The site on this target, an antibiotic biosynthesis monooxygenase from Phyllobacteriaceae, posed a problem of mixed chemistry. Its helices and loops set greasy methionines, leucines and prolines beside charged side chains, so a binder had to bury nonpolar surface without stranding polar groups. The binder was a nanobody, numbered sequentially here rather than by an antibody scheme. Nothing was measured: every structure was predicted, and binding was inferred from those predictions.

Target sequence: MIRRIWRGYTRPENADAYEHLLDSLMFPAVEGMRLPGYKSMELLRRDTDDGEIEFVWVINFDSTKDLSPLRAEGNDPVSVPRAAQKLLIRWDERATYYDMRQSRPRG

Starting nanobody: QVQLQESGGGLVQPGGSLRLSCAASGYTFPYYWMNWVRQAPGEGREWVSGINSDGSETYYADSVKGRFTIARDNVKNTLYLLMDSLKSDDTAVYYCARSWYFTRDDLEDFYWGQGTQVTVSS

Co-folded model of the target and the binder:
Amino acid sequence: MIRRIWRGYTRPENADAYEHLLDSLMFPAVEGMRLPGYKSMELLRRDTDDGEIEFVWVINFDSTKDLSPLRAEGNDPVSVPRAAQKLLIRWDERATYYDMRQSRPRG
Amino acid sequence: QVQLQESGGGLVQPGGSLRLSCAASGYTFPYYWMNWVRQAPGEGREWVSGINSDGSETYYADSVKGRFTIARDNVKNTLYLLMDSLKSDDTAVYYCARSWYFTRDDLEDFYWGQGTQVTVSS
């Protein structure tokens, strides 16, 4: 499995609004792209030591599909819309793709 | 480099028809929504029509619904706008525009083509 990871940060007062924007706009947009190998998404949220709220957006892909078009610099179709930029204080300019090397589920 | 190049504009009489084309290059065309947007002389830009990545969903502004048809060819990386029953109010520069999500309002999130002139006049 290939995991696409992107991080964004809000001030506490904007965190709930940003999470709603992800759920109402950005997640449906990615689902509508019909990306080859797309499997699922996860969203993680935590308080950071600096008082910011960190969001980690993970998109999972079937590793048997050719993802080189998505991974090429400048070709990732998922961007940060202006409505999200108004809520975020900083974010990853590019998502990072990881090969999942091991998964050790509890048997 | 991302490039969107429109063609097929011209002068046409009221009630006439035109087909606009937009050749796309420099990106993975089948991943994106595509849109037509027009700008009449002295007016702001008006969203006209949108089509999702595989062409299964199409959307139209009320002003063109029933007269215009958006289509795409993901093999040729080409977007089309078939315009029938043209009116003088349809006179505008027509832009091909790429977006990664559906919107009629957030036009600043679009990647824009060069535009092609459509003039509807007697």
């Amino acid at each position: 499995m290939i995991r696409r990871i992107w991080r964004g940060y809000t001030r506490p007062e904007n965190a709930d609004a940003y999470e709603h924007l992800l759920d109402s706009l950005m997640f449906p947009a990615v689902e509508g792209m019909r990306l080859p190998g797309y499997k699922s998404m996860e969203l993680l949220r935590r308080d950071t030591d600096d008082g910011e709220i960190e969001f980690v957006w993970v998109i999972n892909f079937d590793s048997t599909k050719d993802l080189s078009p998505l991974r090429a610099e400048g070709n990732d179709p998922v961007s940060v819309p202006r409505a999200a930029q108004k809520l975020l204080i900083r974010w990853d300019e590019r998502a990072t793709y990881y090969d999942m090397r091991q998964s050790r589920p509890r048997g | 480099q991302v490039q969107l190049q429109e063609s097929g504009g011209g002068l046409v009489q009221p009630g006439g028809s035109l087909r606009l084309s937009c050749a796309a290059s420099g990106y993975t065309f089948p991943y994106y929504w595509m849109n037509w947007v027009r700008q009449a002389p002295g007016e702001g830009r008006e969203w006209v029509s949108g089509i999702n990545s595989d062409g299964s969903e199409t959307y139209y502004a009320d002003s063109v619904k029933g007269r215009f048809t958006i289509a795409r060819d993901n093999v040729k990386n080409t977007l089309y706008l078939l315009m029938d029953s043209l009116k003088s109010d349809d006179t505008a520069v027509y832009y091909c525009a790429r977006s990664w999500y559906f919107t009629r309002d957030d036009l600043e999130d679009f990647y824009w083509g060069q535009g092609t002139q459509v003039t509807v006049s007697s």

Each trial was built on and compared with the reference, meaning the best design so far.

## Trial 1: Tyr32Phe, Asp54Pro, Glu108Gln

Together, Tyr32Phe, Asp54Pro and Glu108Gln sent computed binding sharply down. In the reference, Tyr32 touched target Pro77, Asp54 formed a salt bridge with target Arg34, and Glu108 lay against target Arg82. The variant could not be placed reliably. Removing acids beside arginines may have hurt, but no substitution was isolated.

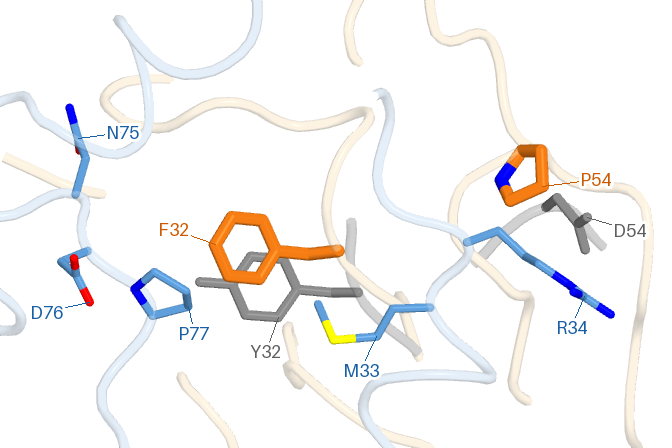
Tyr32Phe and Asp54Pro near target Arg34 and Pro77, with old side chains gray, new ones orange and target residues blue. Throughout, dashed lines are the polar contacts of just the one model drawn; a bond that most other predictions lack is treated as absent in the text.

## Trial 2: Ser56Asp

Ser56Asp left computed binding about level, and the reference stayed. Neither side chain at this CDR2 position made lasting contact with the target, so the added charge apparently found no partner.

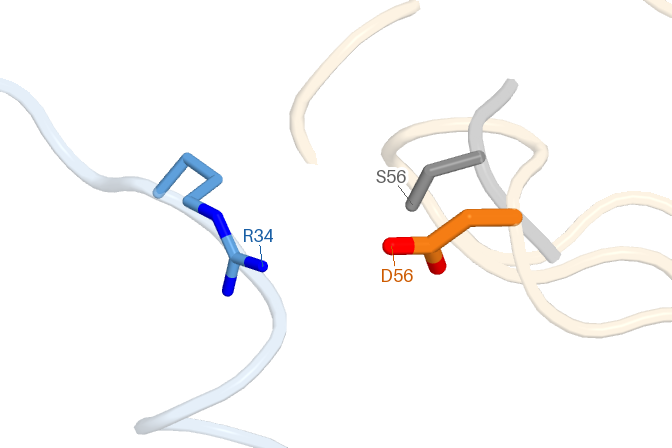
Ser56Asp, shown with target Arg34.

## Trial 3: Trp100Asn

Trp100Asn was strongly disfavored by the calculation. This CDR3 tryptophan had nestled among target Met26, Ala29, Met33, Val78, Ser79 and Pro81, hydrogen bonding to Ser79. No dependable binding mode emerged with asparagine, probably because a small amide could not cover so much nonpolar surface.

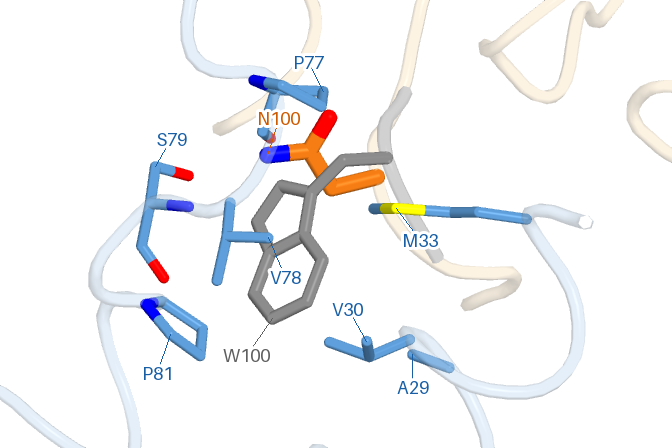
Trp100Asn laid onto the reference pose, near target Ala29, Met33, Val78 and Ser79.

## Trial 4: Trp100Arg

Trp100Arg came out far behind in the prediction, with no settled position on the target. Arginine offered length and hydrogen bond donors, but a flexible, charged chain was presumably a poor replacement for a rigid ring among the target's methionines.

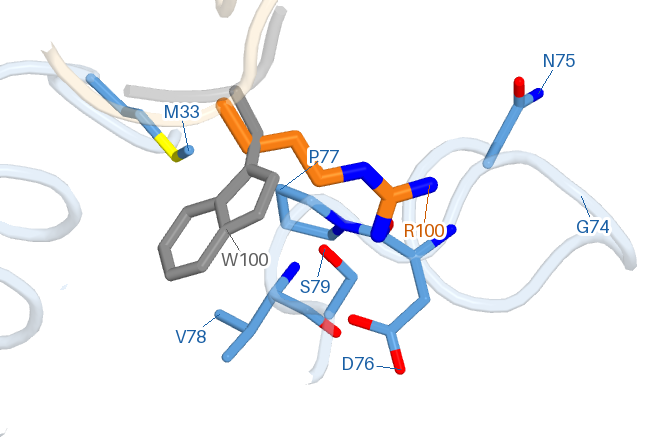
Trp100Arg with target Met33, Pro77, Val78 and Ser79.

## Trial 5: Tyr31Ile, Trp100Ser, Tyr101Leu

With Tyr31Ile, Trp100Ser and Tyr101Leu, the modelled interface deteriorated severely. Tyr31 in CDR1 had covered target Leu35, Pro36 and Leu70, while Tyr101 in CDR3 met target Leu25 and Pro81. The variant's placement was uncertain. Losing Trp100 might alone have sufficed, so little could be concluded about either tyrosine.

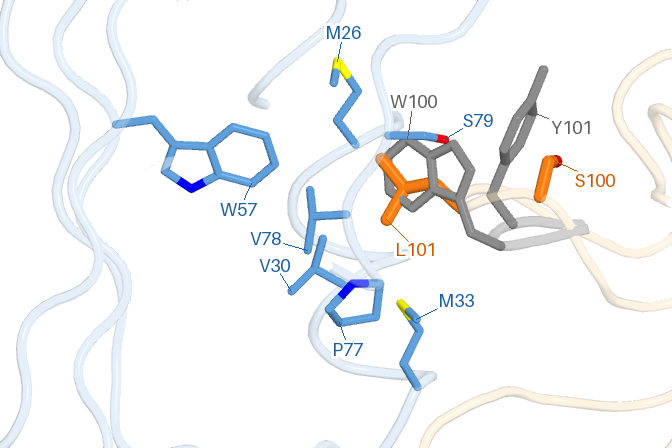
Trp100Ser and Tyr101Leu with target Met26, Val30, Met33 and Val78.

## Trial 6: Thr28Leu

Thr28Leu raised computed binding and was carried forward. Threonine in CDR1 had only grazed target Pro69, whereas leucine rested against target Pro36, Pro69 and Leu70. The larger hydrocarbon side chain plausibly suited this nonpolar patch. Elsewhere, binder Tyr31 gained contact with target Arg34, and binder Ser53 lost its hydrogen bond to the backbone of target Gly32.

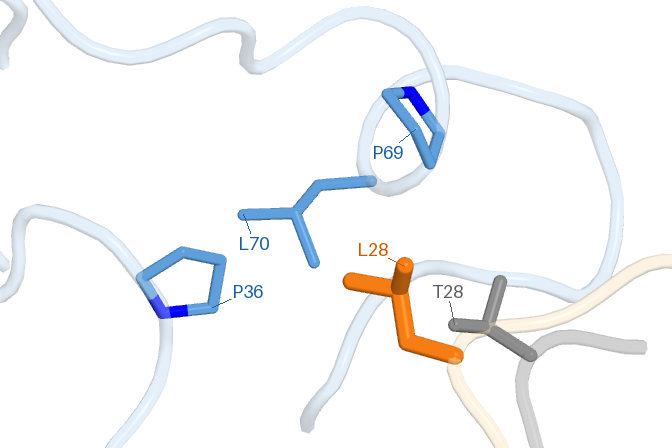
Thr28Leu with target Pro36, Pro69 and Leu70.

## Trial 7: Leu28Thr, Trp100Leu, Phe110Leu

Combining Leu28Thr, Trp100Leu and Phe110Leu was expected to hurt greatly, and no trustworthy complex resulted. The variant gave up Leu28 and the broad ring of Trp100, which now also reached target Val30. Binder Phe110 had made no persistent target contact. The tryptophan seemed the likeliest cause, though the effects could not be separated.

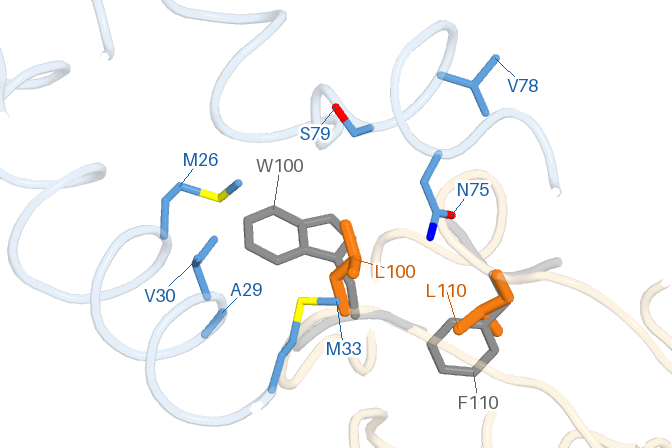
Trp100Leu and Phe110Leu with target Met26, Val30, Met33 and Val78.

## Trial 8: Asp109Ile

Computed binding fell steeply with Asp109Ile. The CDR3 aspartate had touched target Pro81 and hydrogen bonded to the backbone of target Arg82. Isoleucine's side chain could accept no hydrogen bond, which may explain why the variant found no convincing fit.

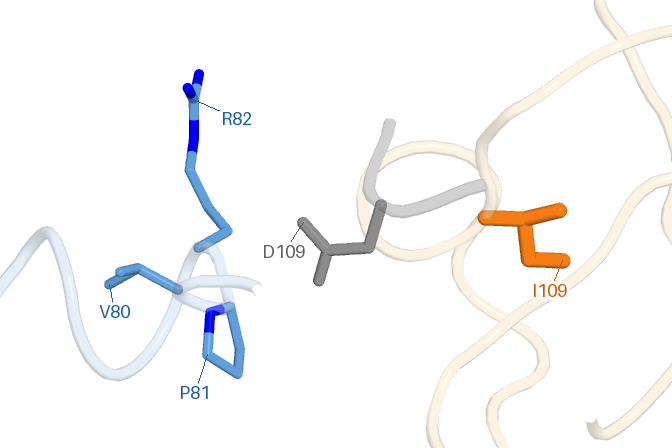
Asp109Ile laid onto the reference pose, near target Val80, Pro81 and Arg82.

## Trial 9: Tyr27Arg, Tyr32Ala, Glu108Asp

The calculation heavily disfavored Tyr27Arg, Tyr32Ala and Glu108Asp together, leaving the binding geometry unresolved. In the reference, Tyr27 brushed target Asn75, Tyr32 leaned on target Met33, and Glu108 formed a salt bridge with target Arg82. Adding a positive charge, deleting a ring or shortening the acid could each have contributed.

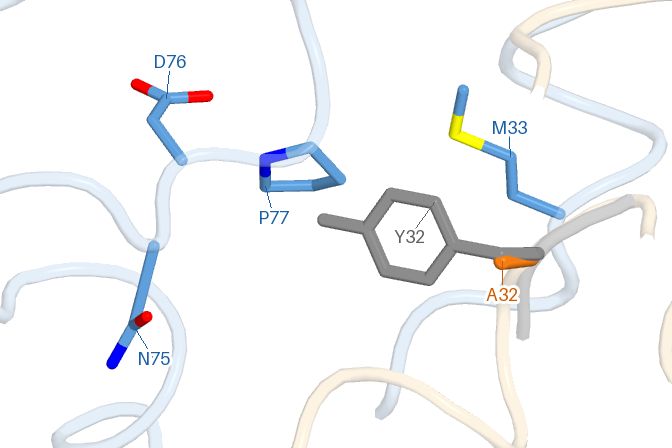
Tyr32Ala with target Met33, Asn75, Asp76 and Pro77.

## Trial 10: Ser53Leu

Ser53Leu came out behind in the prediction. Serine in CDR2 had skimmed target Gly32 and Met33, and leucine made firmer contact with Met33. However, CDR1 contacts shifted: Leu28 traded target Pro69 for Pro77, Tyr27 picked up Pro69, and Tyr31 lost target Arg34. That rearrangement may have outweighed the local gain.

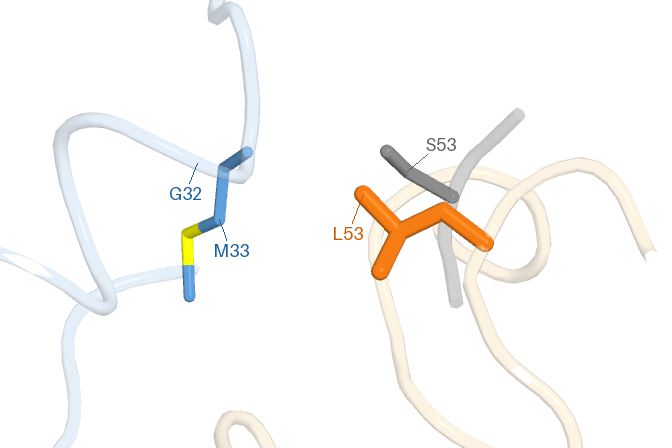
Ser53Leu with target Gly32 and Met33.

## Trial 11: Tyr27Asn

The modelled interface improved with Tyr27Asn, which joined Leu28 in the reference. Tyrosine had made only glancing contact with target Asn75, while asparagine settled against target Pro69. The smaller residue may have fitted this part of CDR1 more comfortably against the target, since no new hydrogen bond to the target appeared.

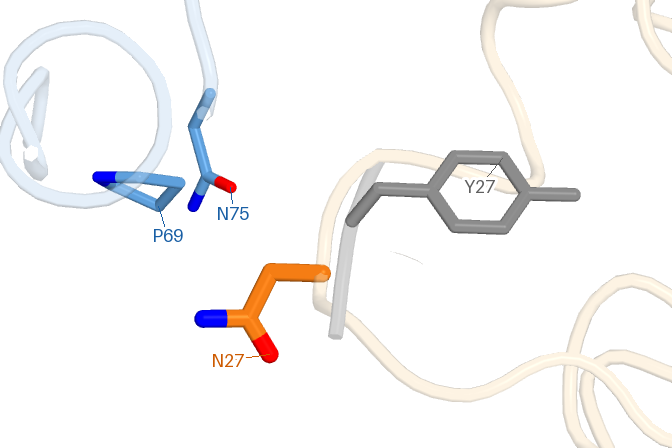
Tyr27Asn with target Pro69 and Asn75.

## Trial 12: Tyr32Leu, Trp100Met, Tyr101Arg

Tyr32Leu, Trp100Met and Tyr101Arg together lowered computed binding drastically. The original rings had covered a target surface that included Leu25, Met26, Met33 and Pro81, and no reliable arrangement was found without them. Leucine and methionine preserved greasiness but lacked aromatic shape, while arginine added charge. Any of these changes might have mattered.

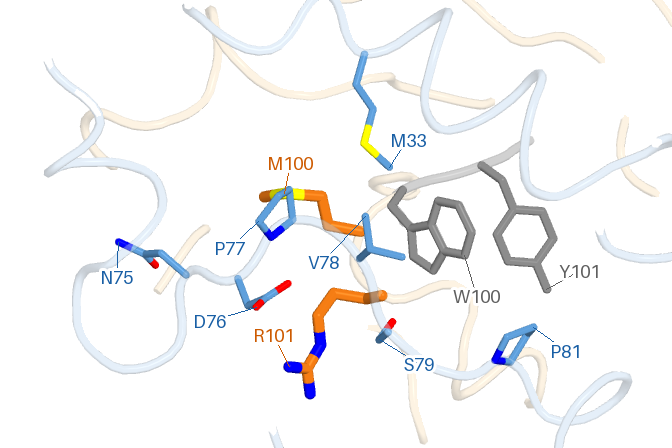
Trp100Met and Tyr101Arg with target Met33, Val78, Ser79 and Pro81.

## Trial 13: Trp100Phe

Trp100Phe was disfavored by the calculation. Phenylalanine kept contact with target Met26, Ala29, Val30, Met33 and Val78, but lost Ser79 and Pro81, including the hydrogen bonds to the Ser79 side chain and backbone. Binder Tyr101 also lost target Pro81. An aromatic ring apparently preserved the fit, while tryptophan's greater size and ring NH probably supplied the rest.

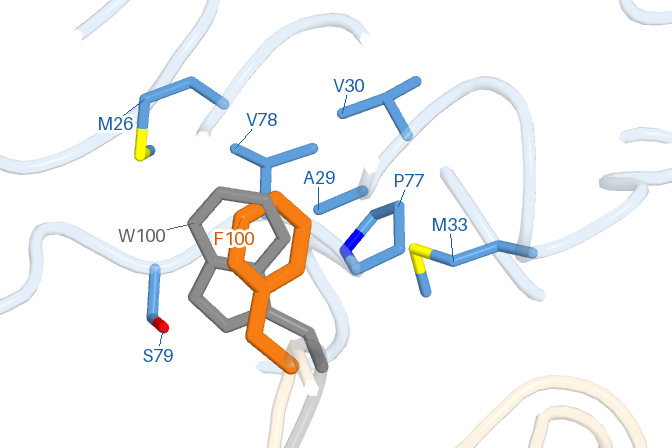
Trp100Phe with target Met26, Ala29, Met33, Val78 and Ser79.

## Trial 14: Leu28Thr, Tyr31Trp, Ser53Pro

Leu28Thr, Tyr31Trp and Ser53Pro came out ahead in the prediction, and all entered the reference. Leu28 had touched target Pro69, Leu70 and Asn75, whereas threonine only brushed Asn75. Tyr31 had met target Arg34, Leu35 and Pro36; tryptophan gave up Arg34 but added Pro69, Leu70 and Pro77. Pro53 rested on target Met33, which serine had scarcely reached.

The larger ring seemed to take over the patch that Leu28 had covered, perhaps making the leucine dispensable. Still, the credit belonged to the combination.

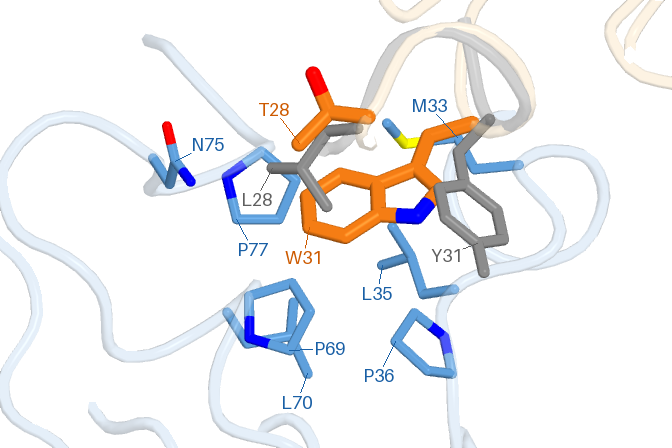
Tyr31Trp and Leu28Thr with target Leu35, Pro36, Pro69, Leu70 and Pro77.

## Trial 15: Asp109Asn

Computed binding went down with Asp109Asn. Asparagine hydrogen bonded to the backbone of target Val80, replacing aspartate's contacts with Pro81 and Arg82, and binder Asp106 took up a bond to the Arg82 backbone. Binder Asn27, Trp31 and Pro53 lost target Pro69, Pro77 and Met33, respectively. Exchanging an acid for an amide may thus have nudged the whole nanobody.

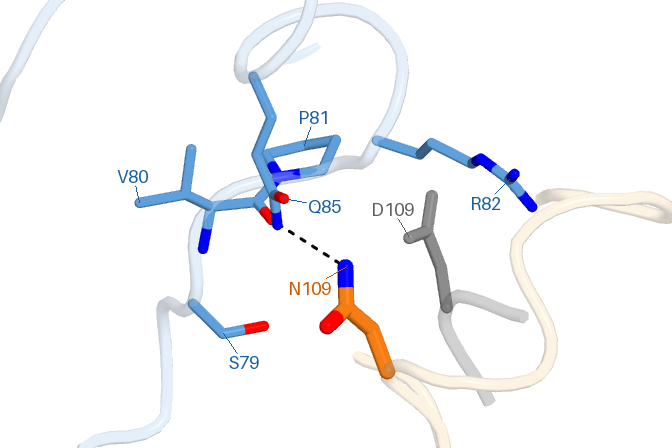
Asp109Asn with target Val80, Pro81 and Arg82.

## Trial 16: Tyr32Asp

Tyr32Asp was expected to hurt badly. The CDR1 tyrosine had lain against target Met33, and the variant lacked a credible bound position. A short, charged side chain was probably ill suited to covering a methionine.

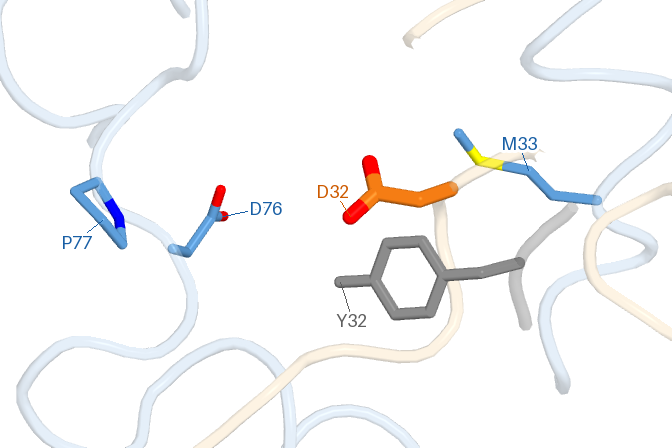
Tyr32Asp with target Met33, Asp76 and Pro77.

## Trial 17: Asp109Val

Asp109Val fell far behind in the prediction, with no well-defined complex. Like isoleucine, valine put a branched hydrocarbon where aspartate had bonded to the backbone of target Arg82. The milder loss with asparagine suggested that polarity mattered here, with the acid fitting best.

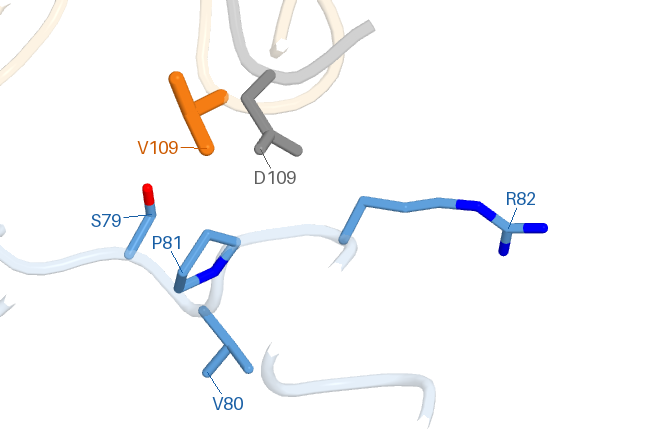
Asp109Val with target Ser79, Val80, Pro81 and Arg82.

## The design and the site

The best design overall came from trial 14. It differed from the start by Tyr27Asn, Tyr31Trp and Ser53Pro and came out far ahead of it in the prediction, although confidence in its modelled interface was only moderate.

Final nanobody: QVQLQESGGGLVQPGGSLRLSCAASGNTFPWYWMNWVRQAPGEGREWVSGINPDGSETYYADSVKGRFTIARDNVKNTLYLLMDSLKSDDTAVYYCARSWYFTRDDLEDFYWGQGTQVTVSS

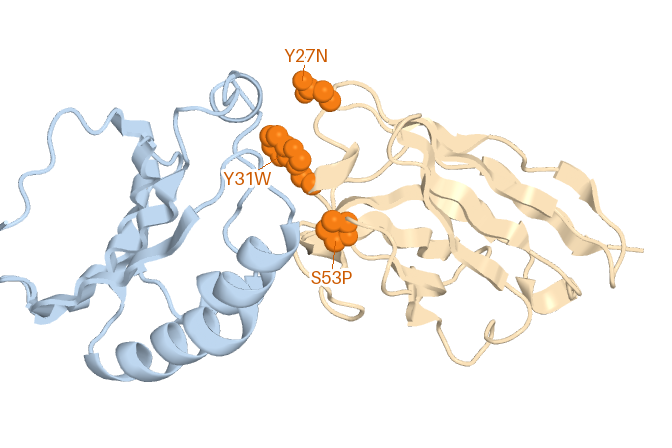
The final complex, with the target pale blue, the binder pale orange and side chains that differ from the start as orange spheres.

The predictions favored aromatic side chains over the target's nonpolar surface. Chief among them was binder Trp100, which lay among target Met26, Met33 and Val78 while hydrogen bonding to Ser79. Binder Tyr32 covered target Met33, and binder Tyr101, never changed alone, met target Leu25 and Pro81. The target patch around Pro36, Pro69 and Leu70 appeared to reward a large hydrophobic residue from CDR1, either Leu28 or Trp31, and asparagine was preferred to tyrosine at binder position 27.

The favored designs also kept acids near the target's arginines. Binder Asp109, bonded to the backbone of target Arg82, had the clearest support, while the salt bridges from binder Asp54 to target Arg34 and from binder Glu108 to target Arg82 were never tested singly. In the binder, the predictions argued against leucine at 53, aspartate at 32, a neutral or especially a hydrophobic residue at 109, and every replacement tried for Trp100.